The target, a Dabb family protein from Bacillaceae: MVEHLTFINFGNEEIEDKKVDLIDKIKAFNNHIPGVIDAQAGENFKEGFDFGISIRFKDKKSFEEYIPHPKHQEVASLLREMEMSDFTVVDFEF

The starting design, a 91-residue minibinder: QRFVSESEKRRVLSRFARLASRILREAEDGDPPERDLLEVVDAAIELARAYAGDRELARALRDLAISIRITGGGWAELREMLLDILRKARQ

Here is the predicted structure of the unmutated complex.
Amino acid sequence: MVEHLTFINFGNEEIEDKKVDLIDKIKAFNNHIPGVIDAQAGENFKEGFDFGISIRFKDKKSFEEYIPHPKHQEVASLLREMEMSDFTVVDFEF
Amino acid sequence: QRFVSESEKRRVLSRFARLASRILREAEDGDPPERDLLEVVDAAIELARAYAGDRELARALRDLAISIRITGGGWAELREMLLDILRKARQ
Repeated sequence: MVEHLTFINFGNEEIEDKKVDLIDKIKAFNNHIPGVIDAQAGENFKEGFDFGISIRFKDKKSFEEYIPHPKHQEVASLLREMEMSDFTVVDFEF
Repeated sequence: QRFVSESEKRRVLSRFARLASRILREAEDGDPPERDLLEVVDAAIELARAYAGDRELARALRDLAISIRITGGGWAELREMLLDILRKARQ
């Protein structure tokens, strides 16, 4: 299996409606993207990064096919509008 | 909002420009290694924070970082983004 973790700071509070849309689109990934086992996203309720995304894939091939997938590109387009001030990514197998 | 000194702005701009220019030169024979692209992402994020008041430049830097780390843009697209950022940074 593959875990794809993304942590984001948005630096602008005026994007609350976009955050809701982002969460809804990510949580729907396992319905639309082959090989996604689970997808979760949400605001951090502690100190640190503002927002977290966790997507679990069956294997590396499924992760590679996710990158160009139209539903993932929709999320990327929304992220471009949201003015991220910082982000980091961790990818690992288990 | 963070205040950034002019010497710090010059330092982060110089780092980004050196990394971007090196990658542009070395990739004439093929795609740049992922490690080099990830270094550029780190430099781009730092530069975007230092130049937050220049909204066009900061947006272009964030778009580059998203293309490298999130959407997996092809080298032809990334190359044009790097060149555009270097032009913007000279203004």

The site on the target combines helical residues (F63, I67, H72, Q73, A76, L79, R80, E81), a loop (E83, M84) and strand residues (S85, D86, F87, V89, D91). All structures and outcomes here are computed predictions, and none is measured in a laboratory. Each mutation is made in the incumbent, the best binder so far.

## Design 1: R69F

R69 lies in the binder's third helix, with no assignable contacts because the starting design has no reliable placement on the target. What does an aromatic ring do here?

Result: The design is inferior by the score. Its placement is also uncertain, so contacts cannot explain the loss.

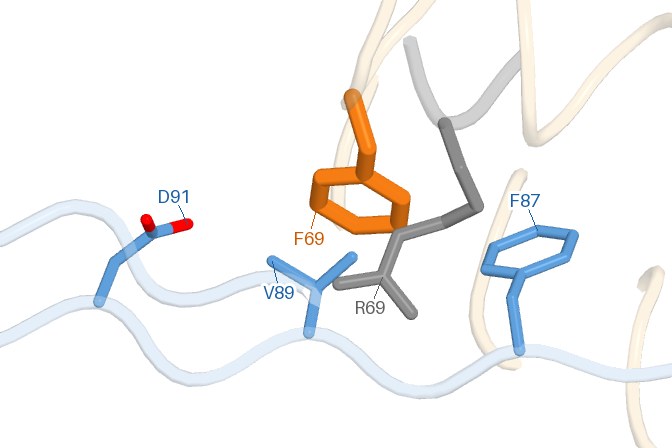
R69F, with the old side chain in gray, the new in orange, and target residues F87, V89 and D91 in blue. Throughout, dashed lines are the polar contacts of just the one model drawn; the description keeps to bonds found in a majority of the models.

## Design 2: R69E

What if the same arginine, its partners unknown, becomes a negatively charged glutamate?

Result: Charge reversal is inferior by the score, and the binder still finds no definite position.

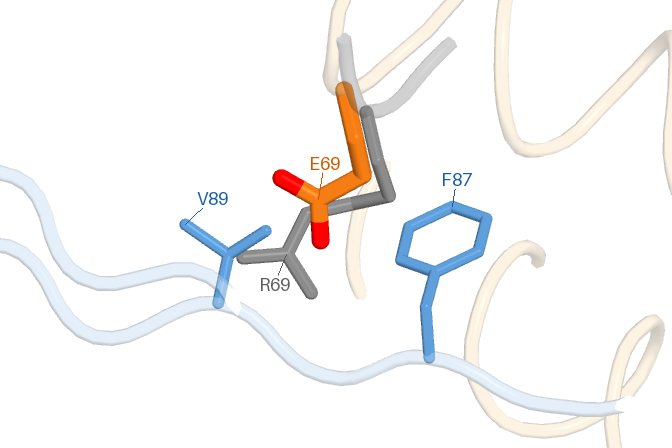
R69E beside target residues F87 and V89.

## Design 3: R69M

Methionine keeps much of arginine's reach and flexibility without its charge. How does it fare at position 69?

Result: By the score, methionine is inferior. No dependable pose emerges, though the outcome suggests that a long, flexible chain is not enough.

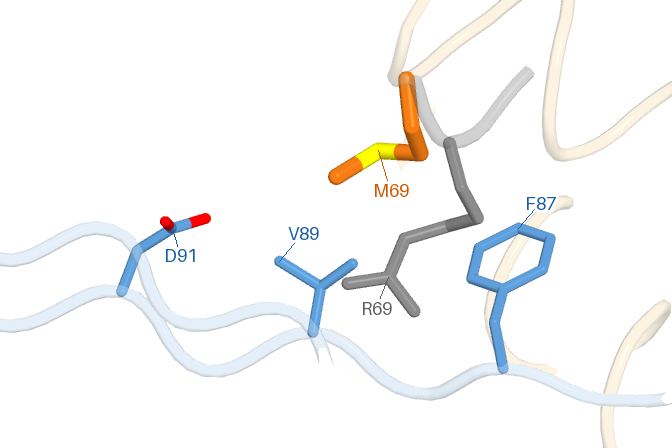
R69M with target residues F87, V89 and D91.

## Design 4: R62E

R62 sits two turns earlier in helix 3, likewise without known partners. What follows from reversing this charge?

Result: This design is inferior by the score. The docking remains unresolved and offers no explanation.

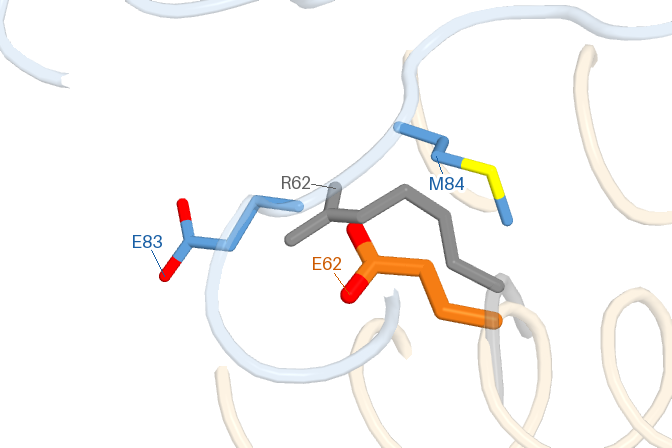
R62E near target residues E83 and M84.

## Design 5: A65E

Between those arginines lies the binder's small A65, its contacts also undetermined. How does a larger, acidic residue compare?

Result: Glutamate is inferior by the score, again without a trustworthy pose. Either its bulk or its charge could be responsible.

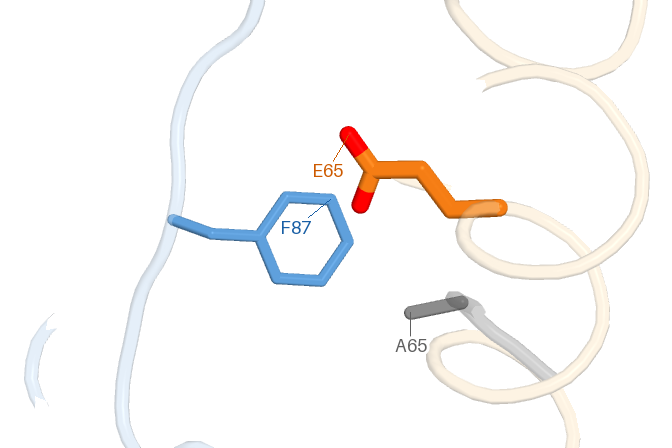
A65E next to target residue F87.

## Design 6: R69Y

Tyrosine offers both a ring and a hydrogen-bonding hydroxyl. What happens when it replaces the still unplaced R69?

Result: It is inferior by the score, with no settled pose, and the starting design remains the incumbent. Every replacement tried here removes a positive charge, so that charge or arginine's hydrogen bonding may matter.

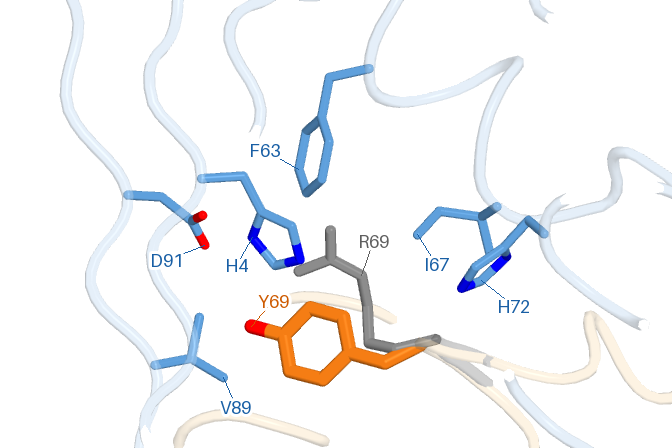
R69Y, with the old binder overlaid on the new pose, among target residues H4, F63, I67, H72, V89 and D91.

## Design 7: G72Q

G72, in the binder's loop after helix 3, has neither a side chain nor established contacts. What does glutamine change?

Result: The design is superior by the score and becomes the incumbent. The binder now has a defined pose, with Q72 resting against the target's I67. The added side chain may anchor the loop, and losing glycine may also stiffen it.

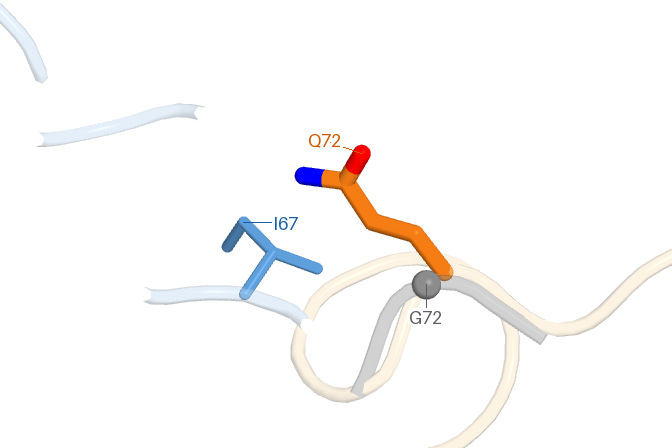
G72Q alongside target residue I67.

## Design 8: R59K

In helix 3, R59 only grazes the target's R80. Does it matter if lysine supplies the positive charge instead?

Result: Lysine is superior by the score and is carried forward with G72Q. K59 also just brushes the target's R80, but binder I66 gains packing against target L79. Perhaps the slimmer side chain lets the helix settle more closely.

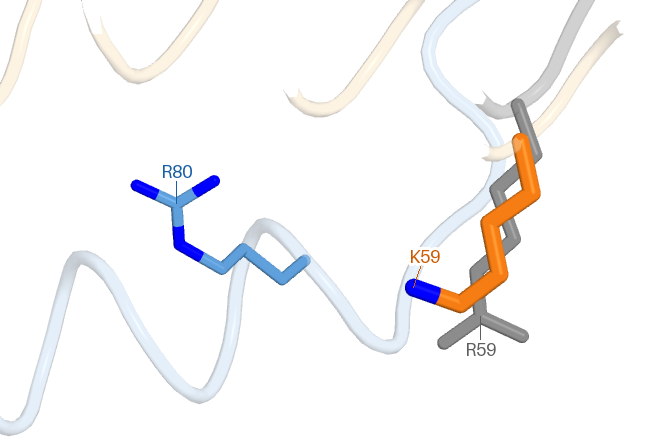
R59K near target residue R80.

## Design 9: T71D

T71, at the end of helix 3, forms a hydrogen bond with the target's R80. What comes of offering that arginine an aspartate?

Result: By the score, the design is inferior to the incumbent, although D71 forms a salt bridge with target R80. The bridge may not repay the cost of stripping water from a charged group.

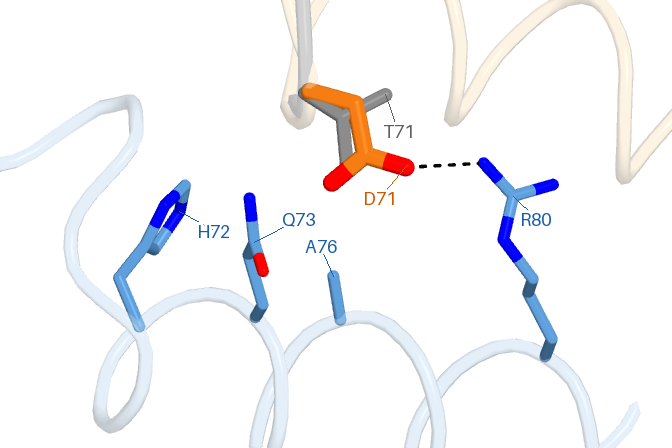
T71D with target residues H72, Q73, A76 and R80.

## Design 10: I45L

I45, in helix 2, lies against the target's F87. How does leucine, the same size but differently branched, compare?

Result: Leucine is far superior by the score, and I45L joins the incumbent. L45 meets the same target F87, so no new partner explains the gain. It may fit the ring more snugly, and leucine generally favors a helix more than isoleucine does.

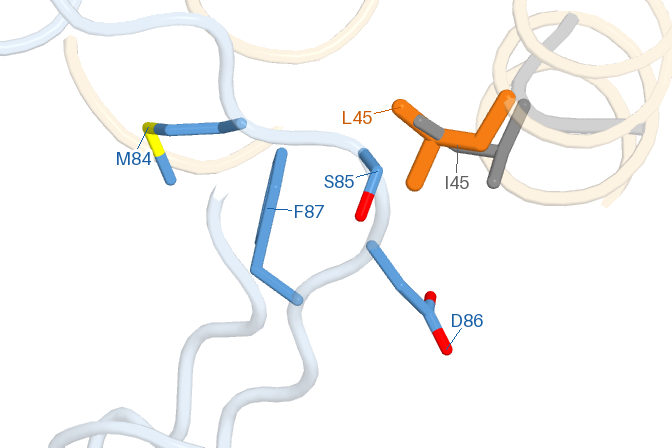
I45L beside target residues M84, S85, D86 and F87.

## Design 11: R62Q

In the incumbent, R62 of helix 3 leans on the target's E83. What happens with a neutral glutamine?

Result: The design is inferior by the score. Q62 touches both E83 and M84 of the target, and binder R55 gains a salt bridge to that E83, yet these additions do not compensate. Since glutamate also loses at position 62, a positive charge probably suits this acidic neighborhood.

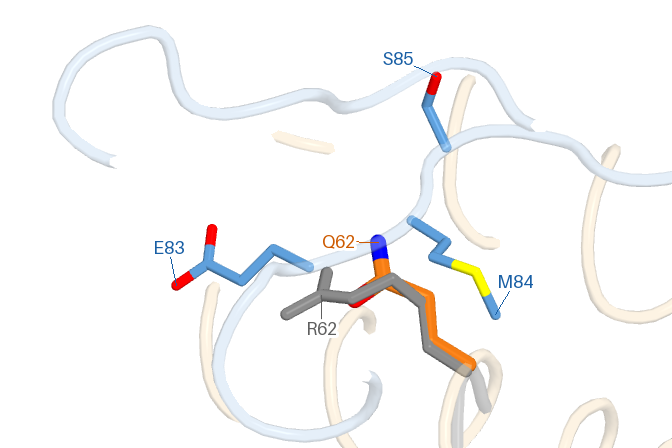
R62Q with target residues E83, M84 and S85.

## Design 12: W75M

W75, in helix 4, makes no lasting contact with the target. What is the effect of exchanging it for methionine?

Result: Methionine is far inferior by the score. M75 makes no lasting contact either, but the interface shifts. Binder T71 gains packing against target Q73, while target R80 loses its salt bridge and backbone hydrogen bond with binder D63 and its hydrogen bond with binder S67. The bulky tryptophan plausibly braces the fold that positions helix 3.

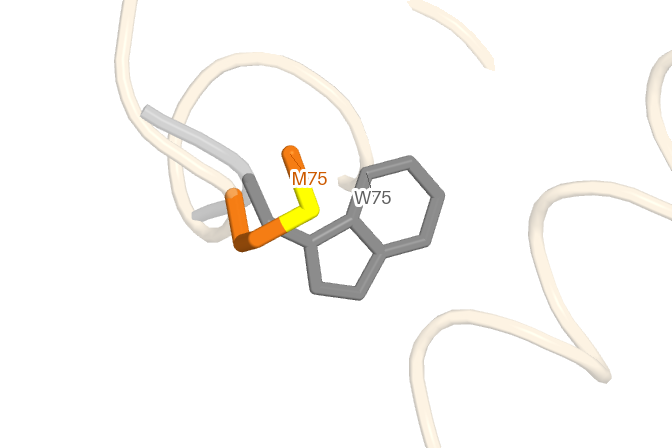
W75M, with no target residue close enough to be drawn.

## Design 13: F3Y

F3, in the binder's opening loop, has no steady partner on the target. Does adding a hydroxyl to its ring matter?

Result: The two designs are about level by the score, so the incumbent stays. Y3 finds no partner, and new packing between binder L45 and target D86 brings no evident benefit.

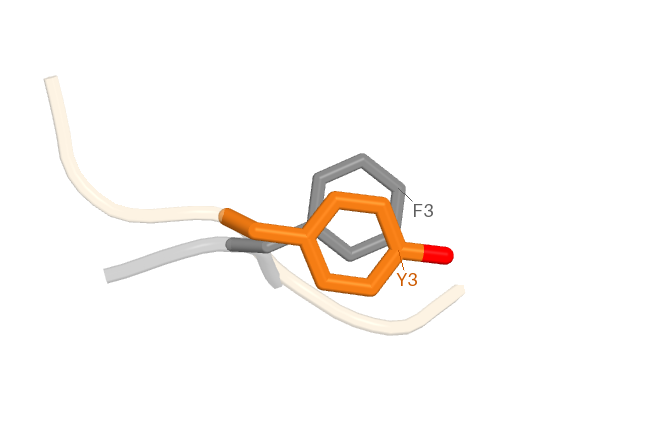
F3Y, with no target residue in drawing range.

## Design 14: D63T

D63, in helix 3, engages the target's R80 through packing, a salt bridge and a backbone hydrogen bond. How does threonine fare in its place?

Result: By the score, this design is far inferior. T63 keeps no steady target contact, and binder S67 also loses its hydrogen bond to target R80. The aspartate's charge likely holds that arginine where the serine can reach it.

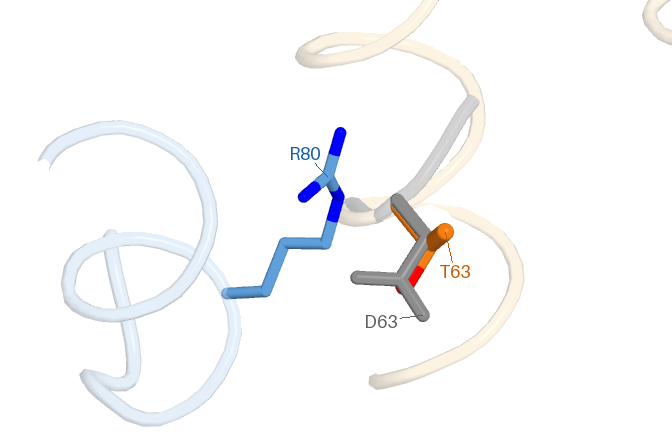
D63T next to target residue R80.

## Design 15: S7E

S7, in helix 1, does not consistently touch the target. What does a negative charge do there?

Result: The score is essentially unchanged, and the mutation is not kept. Binder E7 also lacks a steady contact, which probably explains the indifference.

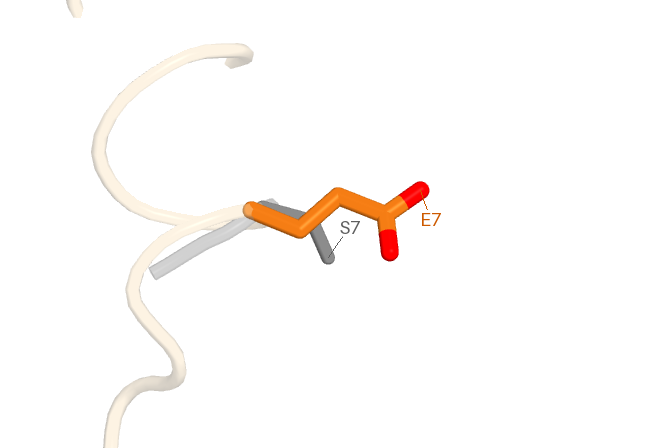
S7E, with no target residue near enough to show.

## Design 16: G74P

G74, in the loop before helix 4, has no persistent target contact. What if rigid proline replaces flexible glycine?

Result: The design roughly ties with the incumbent by the score, and glycine stays. P74 does not engage the target, while binder L45 and T71 gain packing against target D86 and Q73, respectively. The loop appears to tolerate the restraint without profiting from it.

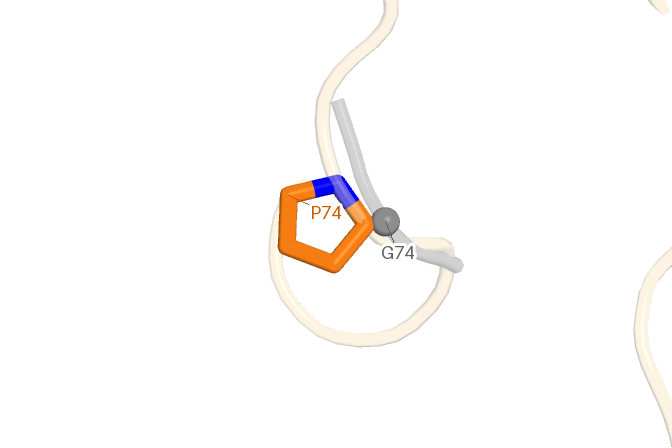
G74P, with no target residue close enough to appear.

## What this target wants

The best design carries I45L, R59K and G72Q. It is far superior to the start by the score, and its interface is confidently predicted.

Its sequence: QRFVSESEKRRVLSRFARLASRILREAEDGDPPERDLLEVVDAALELARAYAGDRELAKALRDLAISIRITQGGWAELREMLLDILRKARQ

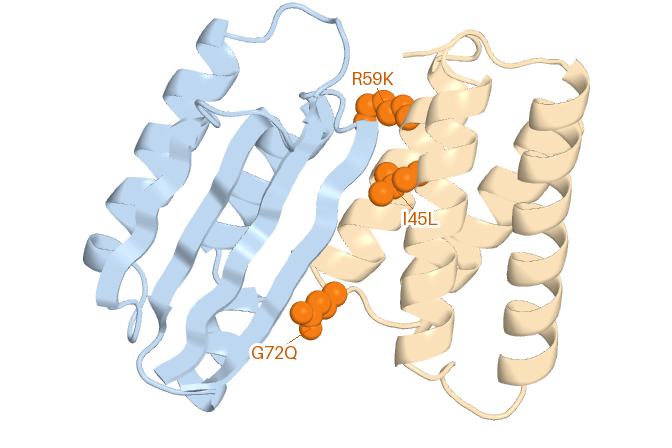
The final complex, with the target in pale blue, the binder in pale orange, and the side chains changed by I45L, R59K and G72Q as orange spheres.

The predictions favor nonpolar side chains around the target's F87, supplied by binder L45, A65 and I70, with leucine much preferred to isoleucine at 45. Along the same strand, binder R49 lies against target S85 and hydrogen bonds to its backbone. Binder R69 covers target F87 and V89, hydrogen bonds to the V89 backbone and forms a salt bridge with target D91. None of its tested replacements offers that combination, although all are compared before a pose is established.

At the target's helix and loop, the predictions favor acidic D63 and polar S67 on the binder to hold target R80, and hydrophobic I66 against target L79, R80 and M84. They also favor the binder's arginine at 62 beside target E83, glutamine at 72 against target I67, and lysine at 59.

For predicted binding, the changes most to avoid in the binder are losing D63 or losing W75, which seems to support the interface indirectly. Replacing R62 or R69, or placing an acid at 65 or 71, is also disfavored, even where new contacts appear.